Scientist: The target is a ribbon-helix-helix protein from Hyphomicrobiales: MTALTDNARPRKHSLNIAGHRTSISLEDAFWTALREIAREEQRPVGDIVAEIDGARGASGLSSAIRVYVLSRYRQKATWQQGQR

The starting antibody Fv, numbered sequentially along each chain, is: VH: EVQLQESGPSLVKPSQTLSLTCSVTGDSIKNRYWSWIRKFPGNKLEYMGYIKQSENTLYHPSLKSRISITRDTSKNQYYLQLNSVTTEDTATYYCASKRQYVWGAGTTVTVSS VL: DIVLTQSPATLSVTPGDSVSLSCRASQSLGFHGHWYQQKSHESPRLLIKYVKRLASGIPSRFSGSGSGTDFTLSINSVETEDFGMYFCQQSFTGPSTFGGGTKLEIK

Predicted complex (target, then binder):
Amino acid sequence: MTALTDNARPRKHSLNIAGHRTSISLEDAFWTALREIAREEQRPVGDIVAEIDGARGASGLSSAIRVYVLSRYRQKATWQQGQR
Amino acid sequence: EVQLQESGPSLVKPSQTLSLTCSVTGDSIKNRYWSWIRKFPGNKLEYMGYIKQSENTLYHPSLKSRISITRDTSKNQYYLQLNSVTTEDTATYYCASKRQYVWGAGTTVTVSS
Amino acid sequence: DIVLTQSPATLSVTPGDSVSLSCRASQSLGFHGHWYQQKSHESPRLLIKYVKRLASGIPSRFSGSGSGTDFTLSINSVETEDFGMYFCQQSFTGPSTFGGGTKLEIK
Repeated sequence: MTALTDNARPRKHSLNIAGHRTSISLEDAFWTALREIAREEQRPVGDIVAEIDGARGASGLSSAIRVYVLSRYRQKATWQQGQR
Repeated sequence: EVQLQESGPSLVKPSQTLSLTCSVTGDSIKNRYWSWIRKFPGNKLEYMGYIKQSENTLYHPSLKSRISITRDTSKNQYYLQLNSVTTEDTATYYCASKRQYVWGAGTTVTVSS
Repeated sequence: DIVLTQSPATLSVTPGDSVSLSCRASQSLGFHGHWYQQKSHESPRLLIKYVKRLASGIPSRFSGSGSGTDFTLSINSVETEDFGMYFCQQSFTGPSTFGGGTKLEIK
């Protein structure tokens, strides 16, 4: 219940990406999910964000991150369901 | 530098269990995810599964009923068991880090009567 | 499962030629496509990770490009040590899958 009510407001996060600072605005749920993805892939959050930044085209970086996080969790859920 | 080496039998009879060992040097196995990958005759590669640092595992769905990946951190080794093998399990078996930056040399296993 | 289709199955070239190898995915991979080289009697060697990032120690004549479902490995001025098998891989979703390979061989 707490996660459903706590994560409506985006917060700013500073990241060092490829040698320069970038600020992103993410809701706690997406920020936490991004850090979980980084931990499971055993690589820094900054590396993942740098790759999203390089691939996003015209969309804003925070929006691209949210879409990426959703994609990863949807695929993870499908994969884990098959592991039952 | 991290190195991986597979060991086990080169010949296994149908219906038996294939058991392979991966010995890891240059890093502790508890801090990474470790995989088994096999290459069939004809160059088809299949990602069989991996074990996480938590010891939770994720397996290819087609193998789920007969595969087991385990580890022994005191020996710095992790293992593959594949039950009820058939000739279709004949392949070269590789151990690898999950990101496949370091692969073992591979060991060829033939399943034949 | 995500199917990766590599084409052509075989490329016959002379050293010095430039070539492109194609990998097509059955659904979008985002940037989670990778390329490996495997020479005879060797284990696979990572060439390109995440579409276009050259792995450590790989010569700059190798490059990667593409997005979504279509990815390309390019070799500018093929050298004799480049002959062998090339595989693409996706790590977007489990199970991770590989293409069927392209054999690069001397003409």

Colleague: All structures and binding outcomes here are computed predictions, not laboratory measurements.

Scientist: What does heavy-chain R32G do? That CDR-H1 arginine only grazes target Q42.

Colleague: The design is less likely to bind, by the model, and has no reliable pose, so the parent sequence stays. So faint a contact hardly explains this; glycine may loosen the loop.

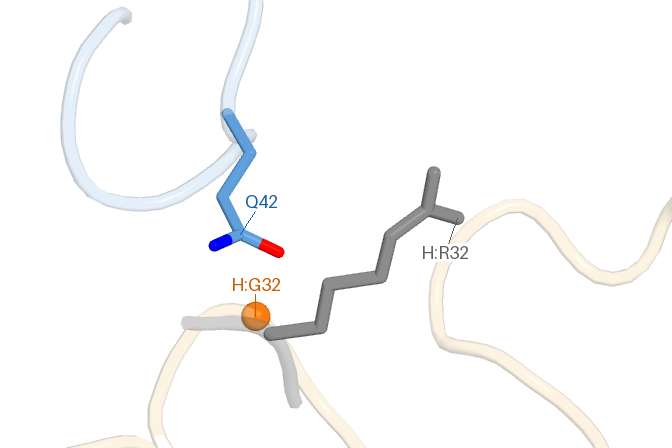
Heavy-chain R32G overlaid on the parent pose near target Q42, with the old side chain gray, the new orange and the target blue. Only one of the repeated predictions is pictured each time, with dashes for its possible hydrogen bonds; the description keeps to bonds found in a majority of the models.

Scientist: What about heavy-chain L58Y+Y59W with light-chain H32N? L58 rests against target W79 and Q83, Y59 makes a backbone hydrogen bond with Q83, and H32 hydrogen-bonds to target Y68 and touches R72.

Colleague: Binding becomes far less likely, by the model, with no trustworthy pose. Larger aromatics may crowd the site, or asparagine may fall short of Y68; these effects can't be separated.

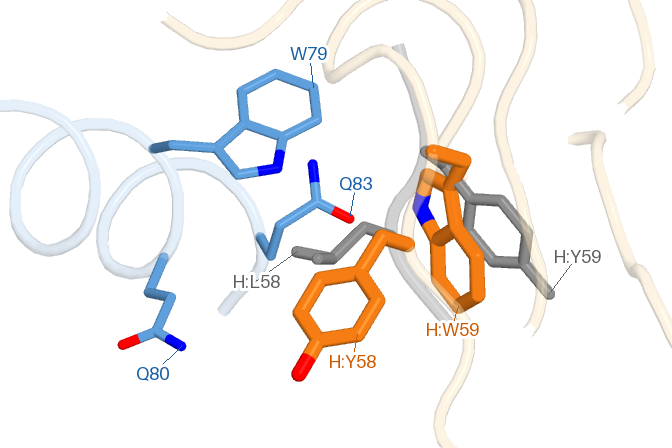
Heavy-chain L58Y+Y59W overlaid on the parent pose near target W79, Q80 and Q83.

Scientist: And light-chain G94I, where the CDR-L3 glycine just brushes target W79?

Colleague: The model finds it far less likely to bind and cannot place it confidently. A branched side chain may suit neither the space nor the loop's shape.

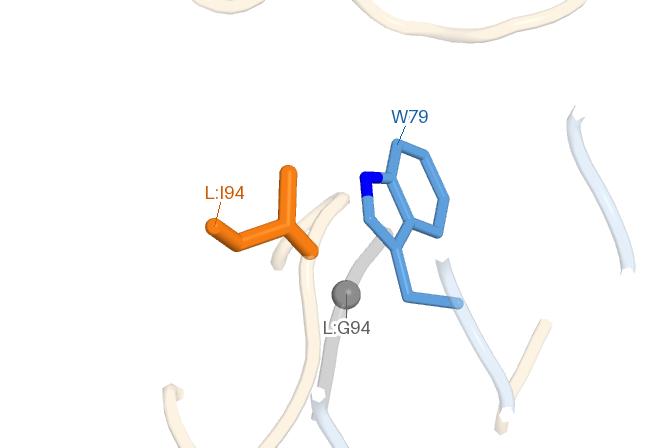
Light-chain G94I beside target W79.

Scientist: Take heavy-chain N56D with light-chain G30F+T93S. N56 and G30 have no lasting target contact, while T93 touches and hydrogen-bonds to target Q75.

Colleague: This design is more likely to bind, by the model, and becomes the parent sequence. F30 lies against target V67, Y68 and S71, S93 keeps the Q75 contacts, and D56 stays unengaged. Extra buried surface in CDR-L1 plausibly helps, though no edit is isolated.

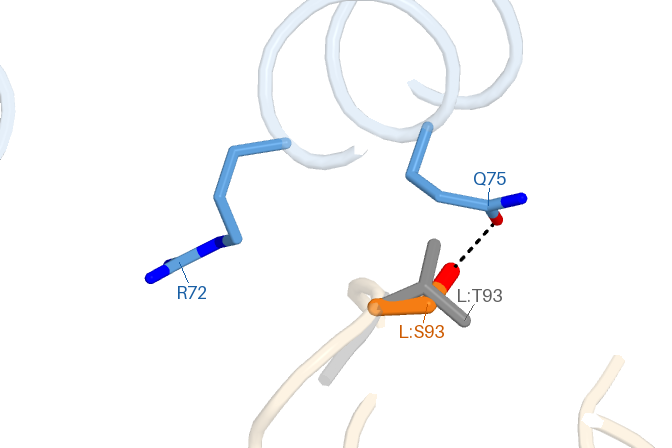
Light-chain T93S beside target R72 and Q75.

Scientist: Then light-chain F30L, replacing that ring against target V67, Y68 and S71?

Colleague: It is about as likely to bind, by the model, so F30 stays. Leucine reaches only Y68, while heavy-chain Y33 and Y50 gain contact with target E40, and heavy-chain R99 with target Q42's backbone. Those gains may compensate, or covering Y68 may suffice.

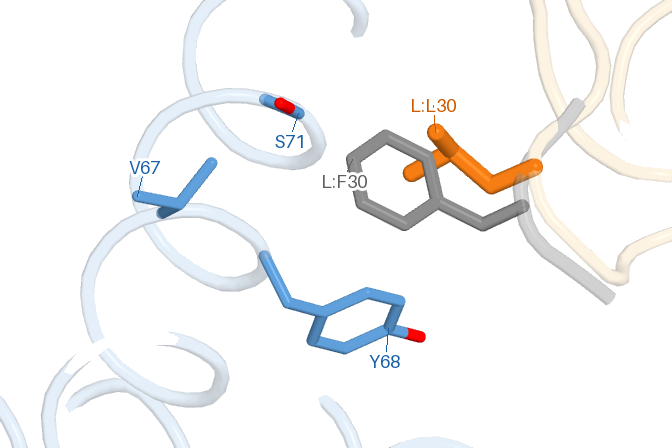
Light-chain F30L beside target V67, Y68 and S71.

Scientist: How about heavy-chain L58I with light-chain Y50E+G94L? L58 leans on target W79, G94 skims it, and Y50 rests on target R43.

Colleague: By the model, binding is less likely. I58 and L94 both meet W79, but heavy-chain Y59 loses its bond to target Q83. E50 forms a salt bridge with R43 yet sits near target E51, where repulsion could offset the gain.

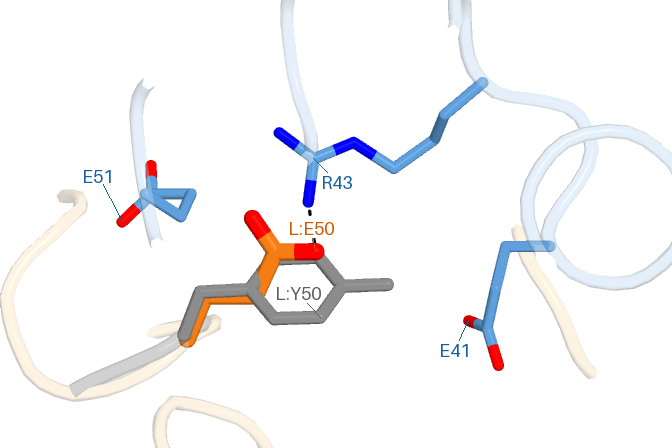
Light-chain Y50E beside target E41, R43 and E51.

Scientist: What of heavy-chain Y50W? That CDR-H2 tyrosine has no consistent target contact.

Colleague: The predicted chance of binding is essentially unchanged, and the edit is dropped. Tryptophan finds no steady partner either, so its larger ring apparently adds nothing.

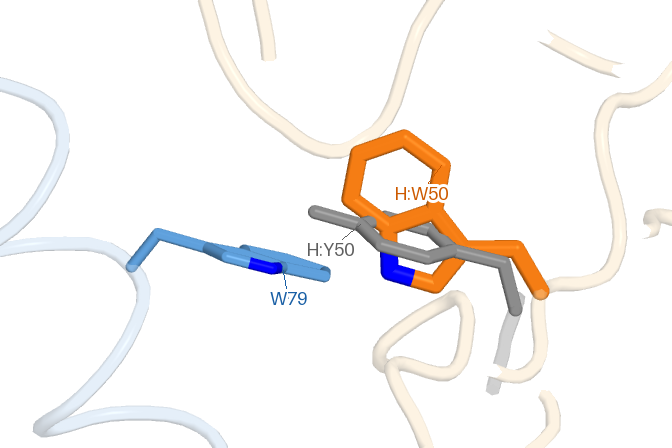
Heavy-chain Y50W with target W79.

Scientist: And heavy-chain Y33T, in CDR-H1, where tyrosine only grazes target E40?

Colleague: The model rates binding about equally likely, and Y33 stays. Threonine makes no lasting contact, but in this parent sequence there seems little to lose.

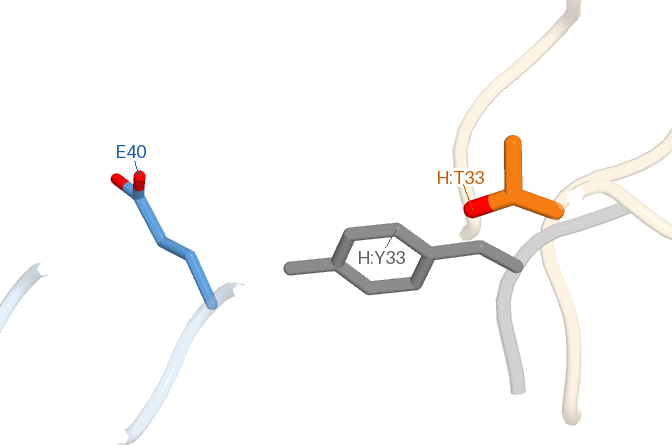
Heavy-chain Y33T near target E40.

Scientist: Consider light-chain R53Q+F92L+G94A. R53 salt-bridges target E51 but lies near the like-charged R43. F92 covers target S71, R72 and Q75, with a backbone hydrogen bond to R72, and G94 brushes W79.

Colleague: That design is far less likely to bind, by the model, and lacks a dependable pose. Losing the charge pair or the broad aromatic face could be responsible, as could altering the loop.

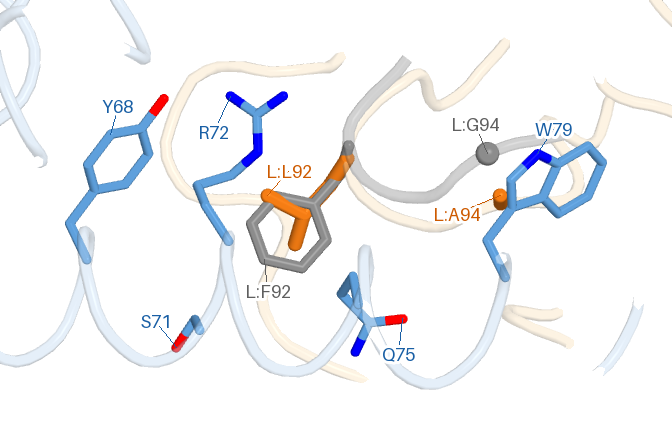
Light-chain F92L+G94A near target Y68, S71, R72, Q75 and W79.

Scientist: What happens with heavy-chain Q53L? The glutamine just skims target Q42.

Colleague: Binding is about as likely as before, by the model, so Q53 stays. Leucine has no steady contact, suggesting this position contributes little.

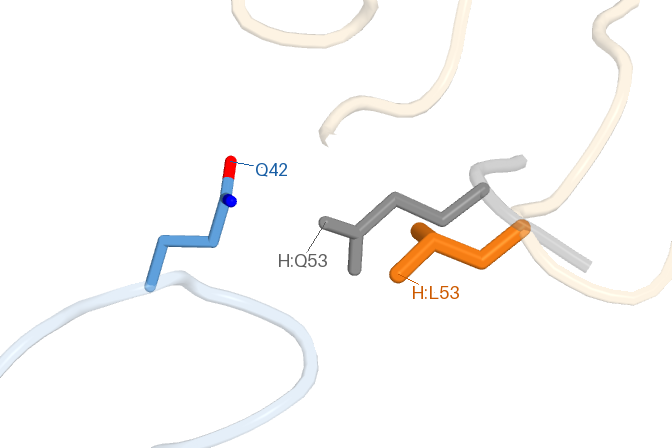
Heavy-chain Q53L near target Q42.

Scientist: And heavy-chain N31D, where asparagine has a backbone hydrogen bond with target Q42?

Colleague: The model makes this design more likely to bind, and it becomes the parent sequence. D31 only grazes Q42, but heavy-chain Y33 now hydrogen-bonds to target E40. The benefit may be indirect, through the seating of CDR-H1.

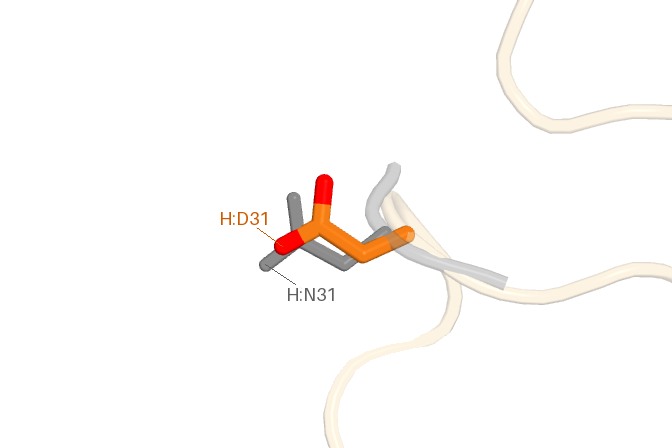
Heavy-chain N31D, with no target residue close enough to draw.

Scientist: What about heavy-chain Y33W, given the tyrosine's hydrogen bond to target E40?

Colleague: It is less likely to bind, by the model. Tryptophan touches E40 without that bond, and heavy-chain K52 loses its salt bridge to E40. Bulk apparently cannot replace a well-placed hydroxyl.

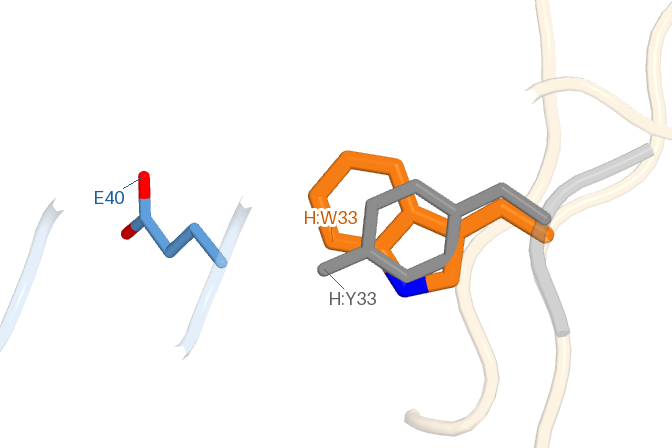
Heavy-chain Y33W beside target E40.

Scientist: And heavy-chain Y33S, replacing the same E40-bonded tyrosine with a small hydroxyl residue?

Colleague: Predicted binding becomes less likely. Serine makes no steady contact, and salt bridges vanish from heavy-chain K52 to target E40 and heavy-chain R99 to target E41. Reach probably matters once Y33 is engaged, which it scarcely was when threonine was tolerated.

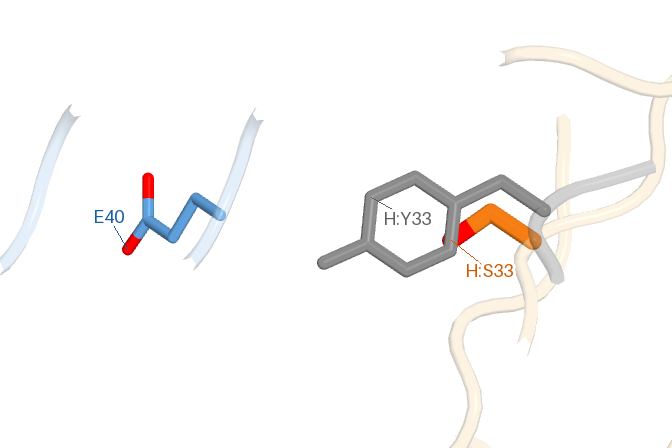
Heavy-chain Y33S near target E40.

Scientist: Take light-chain F31I+Y50R+F92Y. F31 lies against target E51 and Y68, Y50 against R43, and F92 against S71, R72 and Q75.

Colleague: By the model, this is far less likely to bind, with no convincing pose. Removing aromatic surface, putting positive charge near R43 or adding a hydroxyl at 92 might each contribute.

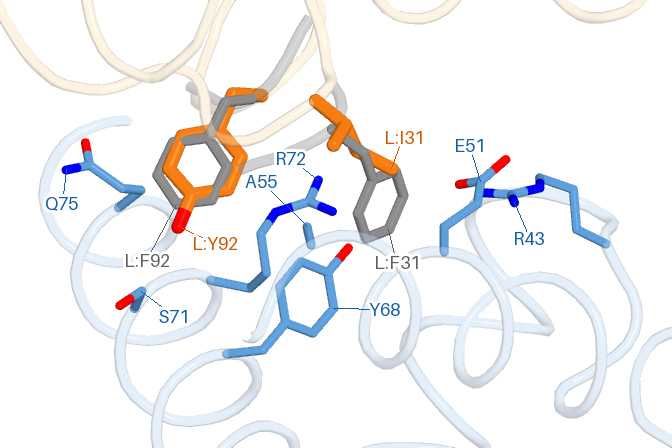
Light-chain F31I+F92Y near target R43, E51, Y68, S71, R72 and Q75.

Scientist: What does light-chain P95L do? The CDR-L3 proline rests on target W79.

Colleague: Binding is more likely, by the model, giving a new parent sequence. Leucine still meets W79, perhaps fitting its ring better. Light-chain Y50 gains contact with target E51 and a hydrogen bond to R43, and heavy-chain Y33 reaches target Q42. However, Y33 loses its E40 bond, light-chain S93 its Q75 bond, and heavy-chain K64 its packing against Q83, so the contacts don't settle the cause.

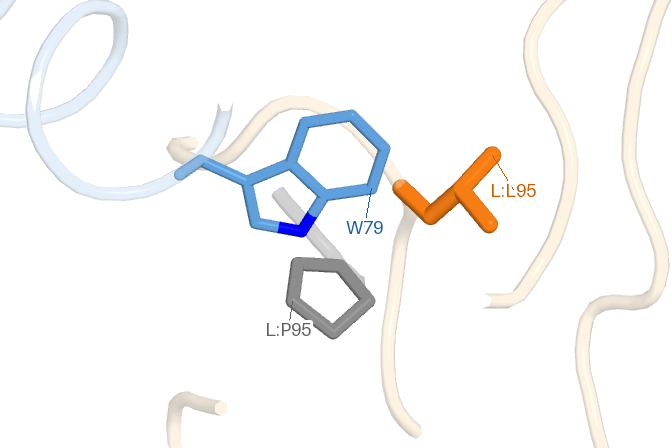
Light-chain P95L beside target W79.

Scientist: And light-chain G94P, at the glycine that brushes target W79?

Colleague: The design is more likely to bind, by the model, and becomes the parent sequence. Proline nestles against target K76 and W79, and light-chain S93 regains its bond to target Q75. Its compact ring may fix a loop shape that isoleucine, leucine and alanine don't, although those were paired with P95 rather than L95.

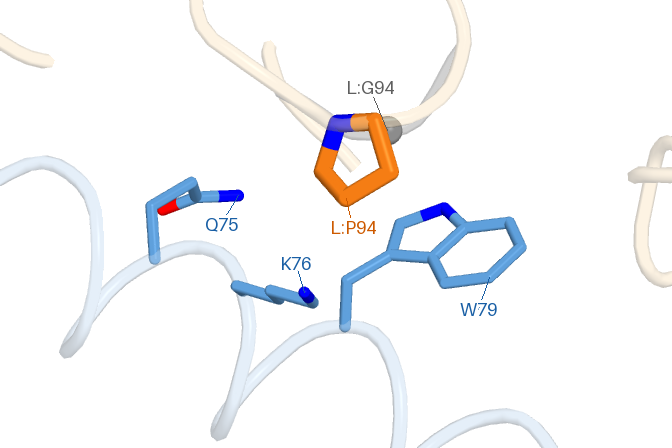
Light-chain G94P beside target Q75, K76 and W79.

Scientist: How about light-chain Y50R+S93I+L95I? Y50 lies across target R43 and E51, S93 hydrogen-bonds to Q75, and L95 touches W79.

Colleague: The model finds binding far less likely. R50 salt-bridges E51 but sits near R43, mirroring glutamate's charge conflict. I93 touches Q75 and W79 without a hydrogen bond, and I95 keeps W79. Heavy-chain L58 loses W79 and light-chain P94 loses K76, so branching may also disturb the fit.

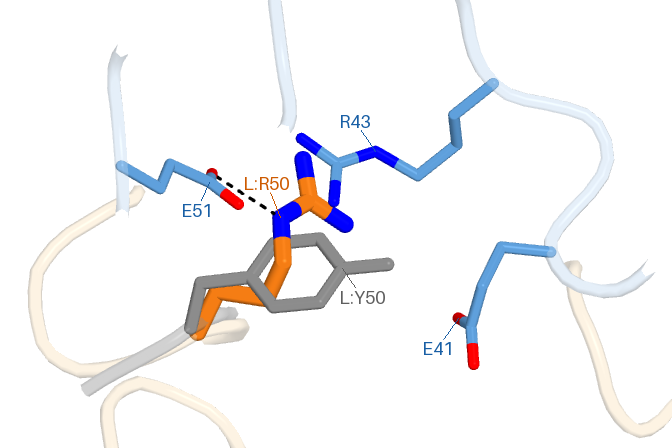
Light-chain Y50R beside target E41, R43 and E51.

Scientist: What of heavy-chain Y33T with light-chain F31Y+L95R? Y33 now hydrogen-bonds to target E40's side chain and backbone and touches Q42. F31 meets target E51 and Y68, and L95 meets W79.

Colleague: It is far less likely to bind, by the model. Y31 adds hydrogen bonds to target E41 and Y68 and packing against I48 and I52, while R95 keeps W79. But T33 disengages, and heavy-chain D31 and K52 lose their bonds to target Q42 and E40. Those losses may outweigh the gains, including heavy-chain bonds around target G82 and Q83, though no edit is isolated.

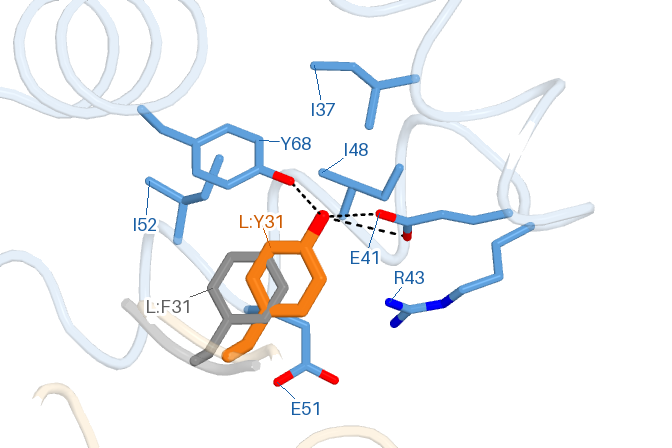
Light-chain F31Y near target E41, I48, E51, I52 and Y68.

Scientist: Which design comes out best overall?

Colleague: The one with heavy-chain N31D+N56D and light-chain G30F+T93S+G94P+P95L. By the model, it is far more likely to bind than the start, and its interface is confidently predicted.

Its sequence is: VH: EVQLQESGPSLVKPSQTLSLTCSVTGDSIKDRYWSWIRKFPGNKLEYMGYIKQSEDTLYHPSLKSRISITRDTSKNQYYLQLNSVTTEDTATYYCASKRQYVWGAGTTVTVSS VL: DIVLTQSPATLSVTPGDSVSLSCRASQSLFFHGHWYQQKSHESPRLLIKYVKRLASGIPSRFSGSGSGTDFTLSINSVETEDFGMYFCQQSFSPLSTFGGGTKLEIK

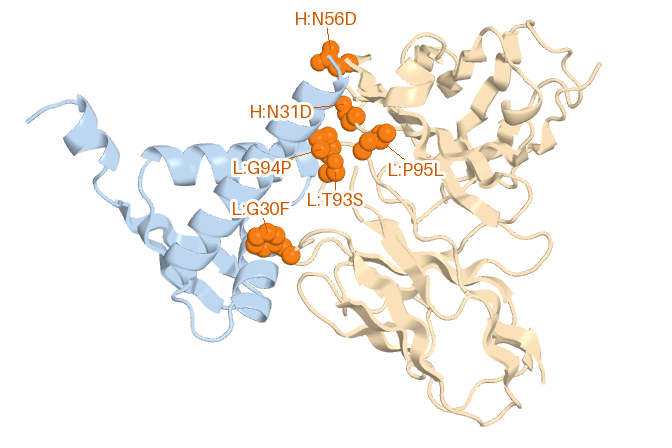
The final complex, with the target pale blue, the binder pale orange and side chains differing from the start as orange spheres.

Scientist: So what does this target want from a binder?

Colleague: The predictions favor a light chain that covers the target's helical surface from V67 to W79. That means phenylalanine or leucine at light-chain 30, rings at F31 and F92, H32 bonding to target Y68 and R72, and a small hydroxyl residue at 93 for target Q75. Target W79 suits nonpolar partners: light-chain P94 and L95, and heavy-chain L58 and P61.

Beside the target's oppositely charged R43 and E51, they favor neutral light-chain Y50, with R53 supplying the salt bridge. On the heavy chain, they favor D31 near target Q42, and Y33 and K52 holding target E40.

They disfavor glycine at heavy-chain 32, isoleucine at light-chain 94 and replacing an engaged heavy-chain Y33. Either charge at light-chain 50 also looks unfavorable, though that evidence, like the case for light-chain F31, H32, R53 and F92, comes from combined edits.